Tuning a minibinder against a DUF1993 protein

The target is a DUF1993 domain-containing protein from Betaproteobacteria.

Target sequence: MRDAPHRHTASVPVFDRYLGQLGGLLDIAEAAGDPAVLDARLVAGMLPFGVQVEIACNFALRACFPLAGEPVPPYGDFPGTFAGLHDRMARVRTMIGLLPPAAFTRDTPIADQAGCALVTLPPDTFLFQYALPNFFFHVGAAYHILRQRGLAVGKADFDGFHKY

Starting binder sequence: GVRILLYYMENMTEEEAKEFVEKKAKKYKGEIIKYELIPTYSGNIYAAAKIKSKDENGNELYVLIMIQIKRDKKKR

A model of the two together, with the target as the first chain:
């Protein structure tokens, strides 16, 4: 029998923690009182803040469910508002929190659509080289958009570990 | 190993959701090890449940249930 709690430990709690931090960034963005921030972009051609948050939420599902041997569930249909983003996030955190750690034993390759490419990767490669980096790419983009717009966010708001 | 069954449901009252989960626990001869009502920012509520059991071959079986609770028509 194979015991693989490291794949659960390296995924579900990590996504859950940083989705919690991202929720805090949403709260800061909402408190600034300008809903146009949802459409703000770092540069032309990059995705706006609200979509960065949405994709980060979706990556938690795209990673955790296949690692637990399950199909990716539907992402859900939510309004493009602060409340819609919070609702999407709550659903995702709830869903990944239900997954039993013992199910994280998959040894077969995982397929995911990376833009126009279909990638198929062994589970550890999928998690550590693809899913987590892409999740943090989008969380980071959301953070940097808020910084660019002059909101008072710092590294502590991103990771919850740094103190100043 | 471990087998998972997933139920995504909606449009139930809280009472109907509890009854649905209890019915599934009975069907799969399992123990409800988690049942929570999770309010969201917009006022939606999810019922989230986990049932632990065994399948017909003796493998661990988890029945995972997520139900969006019906919103009251008098609220917006």
């Amino acid at each position: 029998m194979r015991d693989a709690p490291h794949r659960h430990t390296a995924s579900v709690p990590v996504f859950d923690r940083y989705l919690g931090q991202l929720g805090g960034l949403l709260d800061i963005a909402e408190a600034a009182g300008d809903p146009a921030v949802l459409d703000a972009r770092l540069v032309a051609g990059m995705l706006p803040f609200g979509v960065q948050v949405e994709i980060a939420c979706n990556f938690a599902l795209r990673a955790c469910f296949p690692l637990a041997g399950e199909p990716v569930p539907p992402y859900g249909d939510f309004p493009g508002t602060f409340a819609g983003l919070h609702d999407r996030m709550a659903r995702v955190r709830t869903m990944i929190g239900l997954l039993p750690p013992a199910a994280f034993t998959r040894d077969t390759p995982i397929a995911d659509q990376a833009g126009c490419a279909l990638v198929t990767l062994p589970p550890d490669t999928f998690l550590f080289q693809y899913a987590l980096p892409n999740f943090f790419f989008h969380v980071g983009a959301a953070y940097h958009i808020l910084r660019q717009r002059g909101l008072a966010v710092g590294k502590a708001d991103f990771d919850g570990f740094h103190k100043y | 190993g471990v087998r998972i069954l997933l139920y995504y449901m909606e449009n139930m009252t809280e009472e109907e959701a509890k009854e649905f989960v209890e019915k599934k626990a009975k069907k799969y001869k399992g123990e409800i090890i988690k049942y929570e009502l999770i309010p969201t920012y917009s006022g939606n509520i999810y019922a989230a449940a986990k049932i632990k059991s065994k399948d017909e071959n003796g493998n661990e079986l988890y029945v995972l249930i997520m139900i969006q609770i019906k919103r009251d028509k008098k609220k917006r």

Every structure and every effect on binding described here is a computed prediction, not a measurement.

The first variant, I65->L, is predicted to leave binding about the same. Binder position 65, on strand 4, only grazes the target's L98, whether it holds isoleucine or leucine. Exchanging similar hydrophobic side chains so far from the action probably changes little for the target. The starting sequence remains the working design.

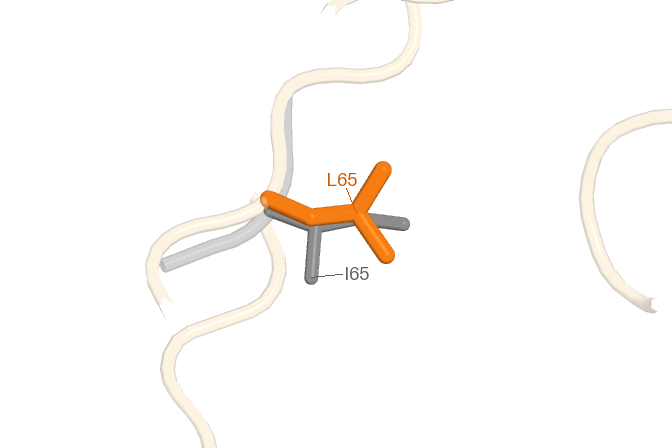
I65->L, with the old side chain in gray and the new one in orange; target residues, blue in these close-ups, are too distant to appear here. These views use one predicted model apiece and draw its polar contacts as dashes; only those that persist from model to model count as bonds in the text.

With Y8->K, the binder is predicted to hold the target far less tightly. The tyrosine on strand 1 rests against the target's P73 and M95, while lysine finds no lasting partner. The binder's V2 and I4 also shift, with V2 leaving target residues A102 and A103. A broad ring likely suits this nonpolar patch better than a flexible, charged chain, and Y8 stays.

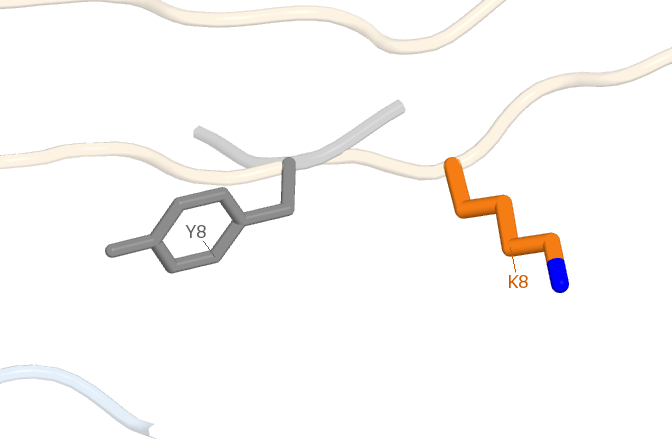
Y8->K, with the old binder overlaid on the new pose and no target residue near enough to draw.

Following A48->G, the binder is expected to bind less tightly. The alanine's methyl group, on strand 3, sits against the target's L98, which glycine hardly reaches. Glycine also tends to destabilize beta strands, so the cost may come from both lost packing and a looser sheet. The mutation is dropped.

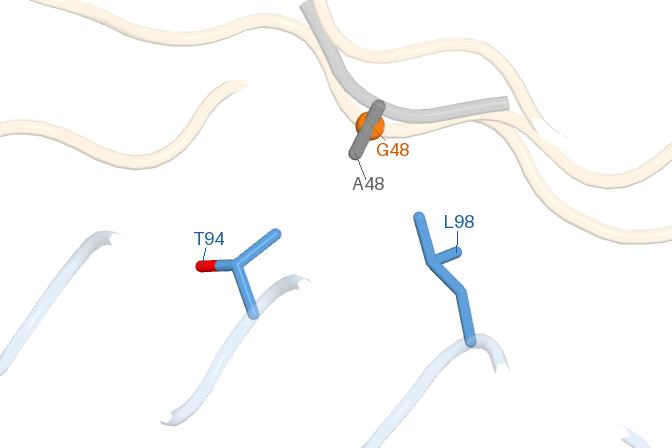
A48->G beside target residues T94 and L98.

The Y62->I change seems to hurt badly in the prediction. Tyrosine on binder strand 4 lies against the target's P100, a common and favorable pairing of an aromatic ring with proline. The isoleucine variant cannot be placed reliably on the target, so the value of that ring can only be inferred. The working design keeps Y62.

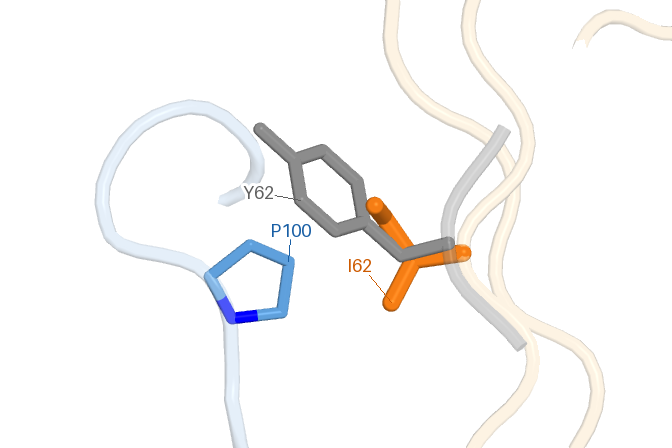
Y62->I next to the target's P100.

The prediction for V2->Y is greatly impaired binding. Valine, on binder strand 1, nestles against the target's A102 and A103. With tyrosine, no dependable arrangement of the complex emerges. The helical surface formed by these alanines may offer no pocket for a large ring, though there are no new contacts to confirm it. V2 is retained.

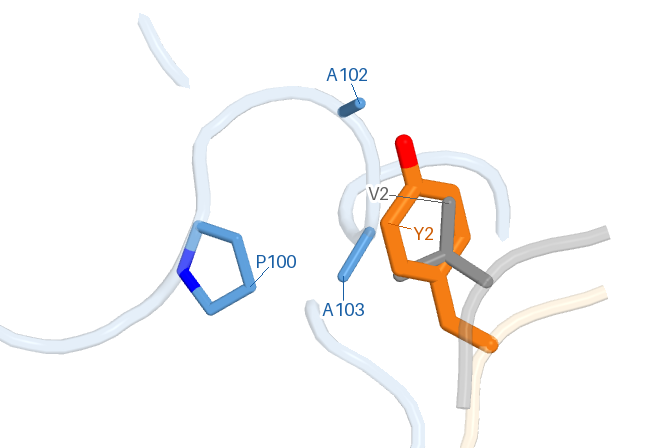
V2->Y with target residues P100, A102 and A103.

With K50->E, the modelled binder appears to grip much less tightly. The lysine on strand 3 leans on the target's L98 and forms a hydrogen bond to its backbone. Glutamate only skims target residues L98 and P100, probably because it is shorter and cannot donate that bond. A new contact between binder L64 and target P100 does not compensate, so K50 stays.

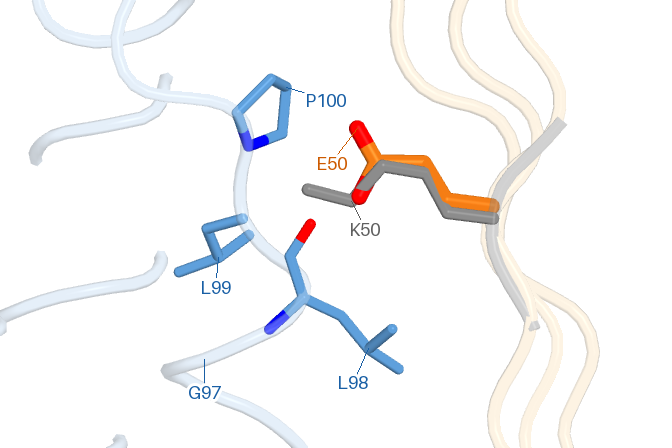
K50->E alongside the target stretch from G97 to P100.

Following M66->Y, predicted binding falls sharply. The methionine on binder strand 4 fits against R91, T94 and M95 on a target helix, whereas the tyrosine variant has no trustworthy bound position. A flexible chain can plausibly mold itself to this surface in a way that a rigid ring cannot. The working design is unchanged.

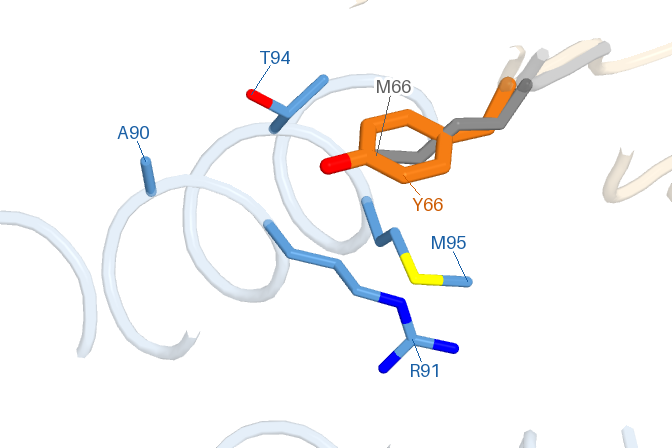
M66->Y among target residues A90, R91, T94 and M95.

The A49->E change seems to hurt predicted binding. This strand 3 position of the binder has only glancing contact with the target's L98 before and after, so the contacts do not explain the loss. The added charge might disturb the binder's own fold, but that is a guess. A49 is kept.

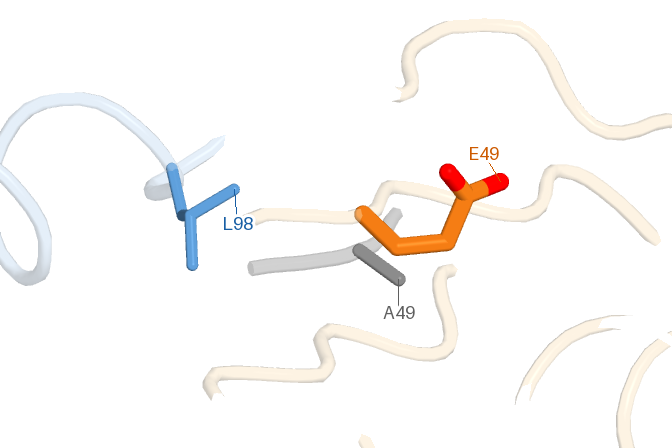
A49->E near the target's L98.

For L6->I, the computed result is improved binding. Leucine on binder strand 1 meets the target's F65, while isoleucine settles against the target's E70. Elsewhere, binder I4 picks up target A103, and binder L64 picks up target P100. Isoleucine branches close to the backbone and favors beta strands, so it may steady the sheet and help its neighbors pack. The mutation enters the working design.

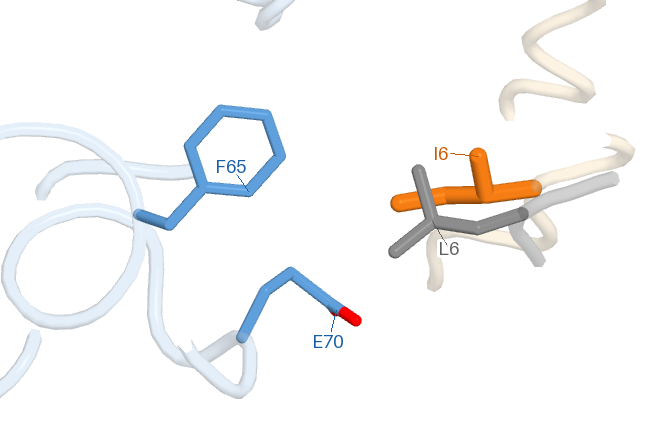
L6->I with target residues F65 and E70.

With A48->Q, the binder is predicted to attach far more weakly than the updated working design. Alanine's contact with the target's L98 gives way to a complex with no clear geometry. Glutamine presumably brings a longer, polar side chain into a close, oily spot. Since glycine also did worse, a methyl group looks well matched to the space, and it stays.

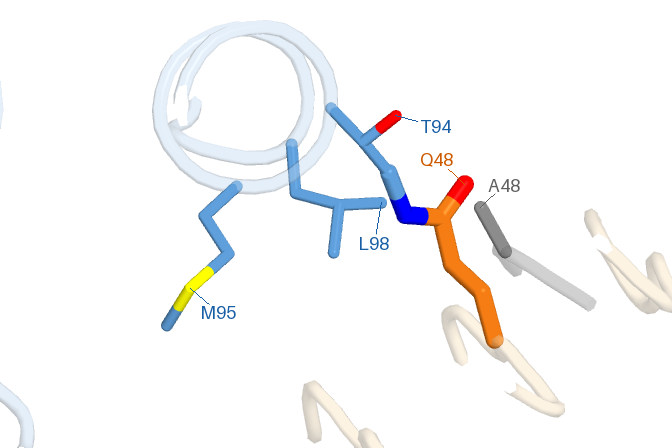
A48->Q facing target residues T94, M95 and L98.

Following V2->W, the binder is expected to bind much less tightly. Tryptophan still touches the target's A102 and A103, as valine does, but binder I4 loses target A103 while binder Y8 gains contact with target P73. These modest shifts do not fully explain so large a drop. Together with the tyrosine variant, the result suggests that position 2 tolerates bulk poorly. Valine remains.

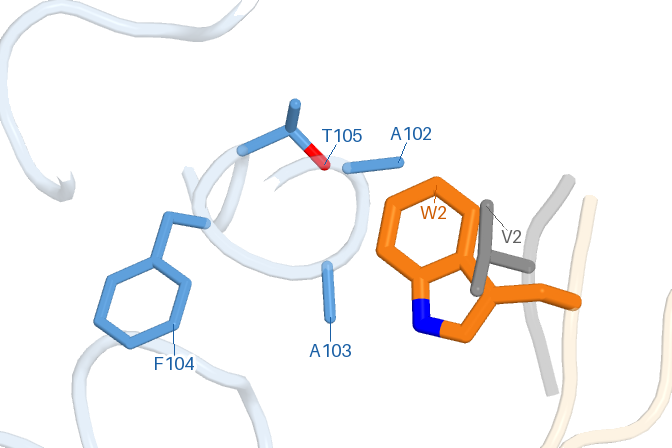
V2->W beside target residues A102, A103, F104 and T105.

The S42->N change seems to do considerable harm to modelled binding. Serine, in a binder loop, hydrogen bonds to the target's D87 through its side chain and its backbone. Asparagine still bonds to D87 and touches the target's A83, but the backbone bond disappears, as does the bond from binder Y41 to target E30. The longer side chain may push the loop out of place, and it is not adopted.

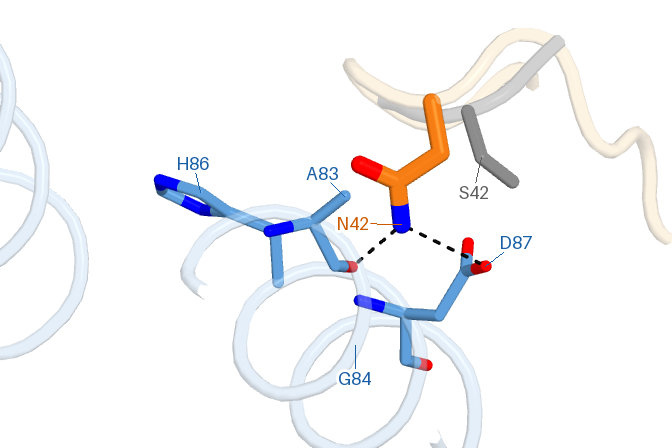
S42->N with target residues A83, G84, H86 and D87.

The prediction for S42->R is severely impaired binding. Arginine forms a salt bridge with the target's E30 and lies against its A83, and binder T40 gains contact with target A90. However, serine's hydrogen bonds to the target's D87 are gone. Both replacements at position 42 lose the backbone bond, suggesting that a close approach to D87 matters more than the new charge pair. S42 stays.

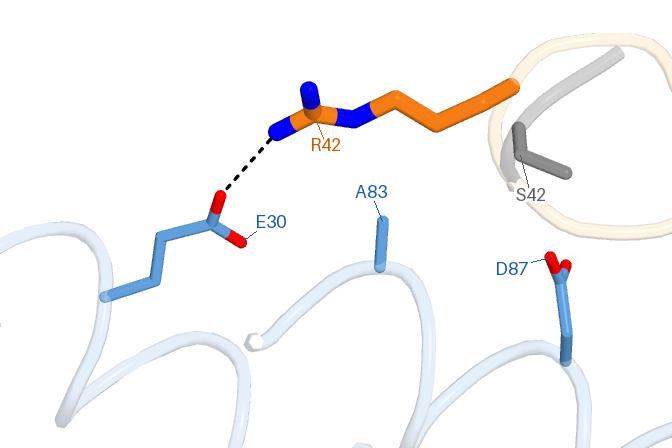
S42->R with target residues E30, A83 and D87.

With L64->F, computed binding appears far weaker. In the working design, this strand 4 leucine tucks against the target's L98, L99 and P100, where a helix runs into a loop. The phenylalanine variant yields no convincing placement on the target. Both side chains are hydrophobic, so size or shape is the likelier problem, and leucine is retained.

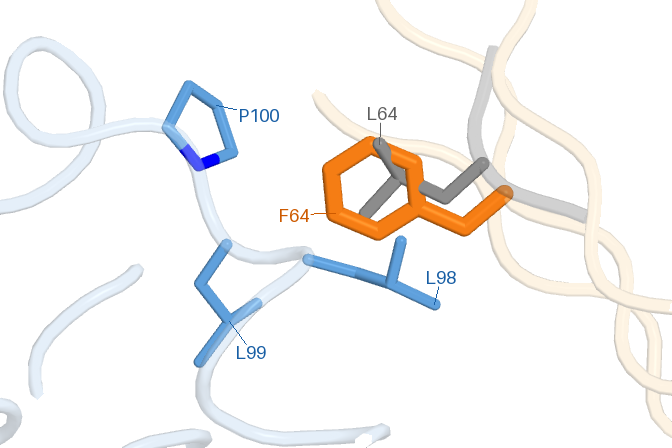
L64->F against target residues L98, L99 and P100.

Following A48->F, the binder is predicted to bind less tightly. Alanine touches only the target's L98, while phenylalanine also reaches its R91, T94 and M95. Other contacts rearrange: binder Y8 trades target M95 for P73 and P74, binder I38 leaves target T94, and binder Y41 loses its bond to target E30. The ring may act as a wedge, gaining contacts at the expense of other residues. Alanine stays, having beaten smaller, polar and aromatic replacements.

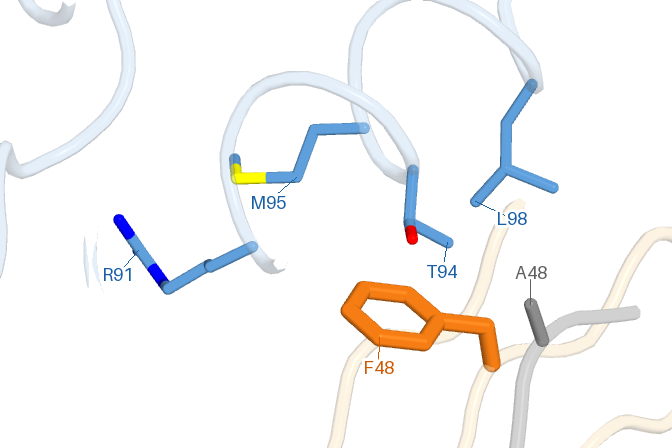
A48->F among target residues R91, T94, M95 and L98.

The T40->L change seems to help predicted binding. Threonine on binder strand 2 hydrogen bonds to the target's D87, and leucine simply rests against that residue. Meanwhile, binder M66 moves from target R91 to L98, and binder L64 loses target P100. The contacts give no clear reason for the gain. Perhaps the neighboring binder loop already satisfies D87, making a larger packing surface more useful than another hydroxyl. L40 joins I6 in the working design.

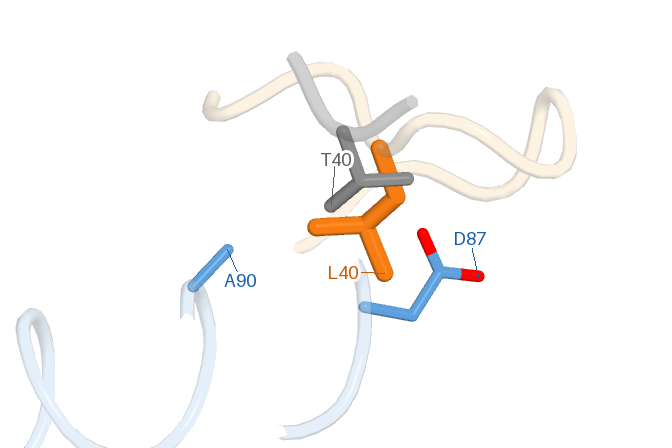
T40->L next to target residues D87 and A90.

For Y41->R, the computed outcome is tighter binding. Tyrosine in the binder loop lies against the target's A83 and H86 and makes a backbone hydrogen bond to its D87. Arginine preserves all of this, adding a hydrogen bond to H86 and a salt bridge with the target's D27. Its long stem probably takes over the ring's packing while its positive tip complements an acidic neighborhood. The mutation is kept.

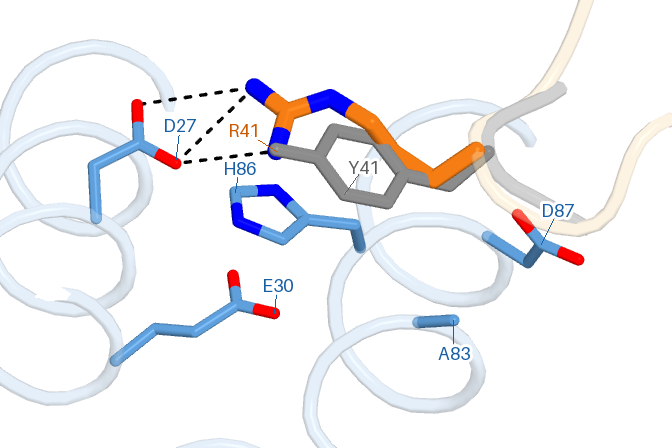
Y41->R with target residues D27, E30, A83, H86 and D87.

The best design overall carries L6->I + T40->L + Y41->R. It is predicted to bind far better than the starting design, and its interface is modelled with confidence.

Final binder sequence: GVRILIYYMENMTEEEAKEFVEKKAKKYKGEIIKYELIPLRSGNIYAAAKIKSKDENGNELYVLIMIQIKRDKKKR

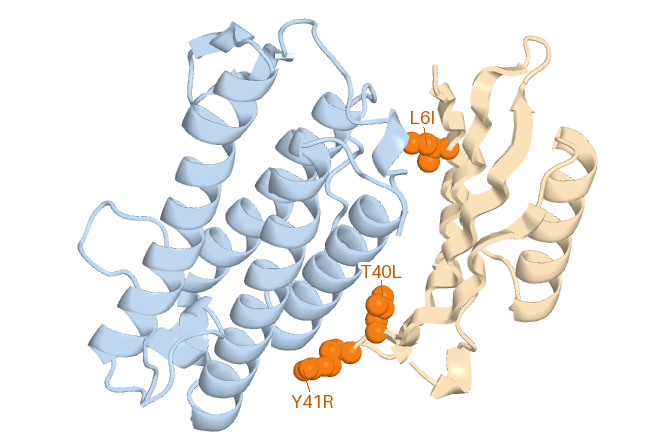
The whole final complex, with the target in pale blue, the binder in pale orange and the side chains changed by L6->I + T40->L + Y41->R as orange spheres.

The predictions favor a binder that lays a closely fitted, mostly nonpolar sheet over the target's R91 to A103 stretch. Around the target's L98, that means alanine at binder position 48, leucine at 64, flexible methionine at 66, and lysine at 50 to bond with the target backbone. Tyrosines at binder positions 8 and 62 suit the target's P73 and P100, respectively. Compact valine is preferred at binder position 2, and isoleucine at 6, which touches the target's F65 and E70 in the final complex.

At the acidic patch around the target's D27 and D87, the predictions favor leucine at binder position 40 for packing, arginine at 41 for a salt bridge, and small serine at 42 for close hydrogen bonding. They argue against large rings at binder positions 2, 48, 64 and 66, glycine or glutamine at 48, glutamate at 49 or 50, longer side chains at 42, and giving up the tyrosine at 8 or 62. Above all, a new contact has to be weighed against what it displaces: arginine is predicted to help at 41, where the loop's bonds to the target's D87 survive, and to hurt at 42, where serine's are lost.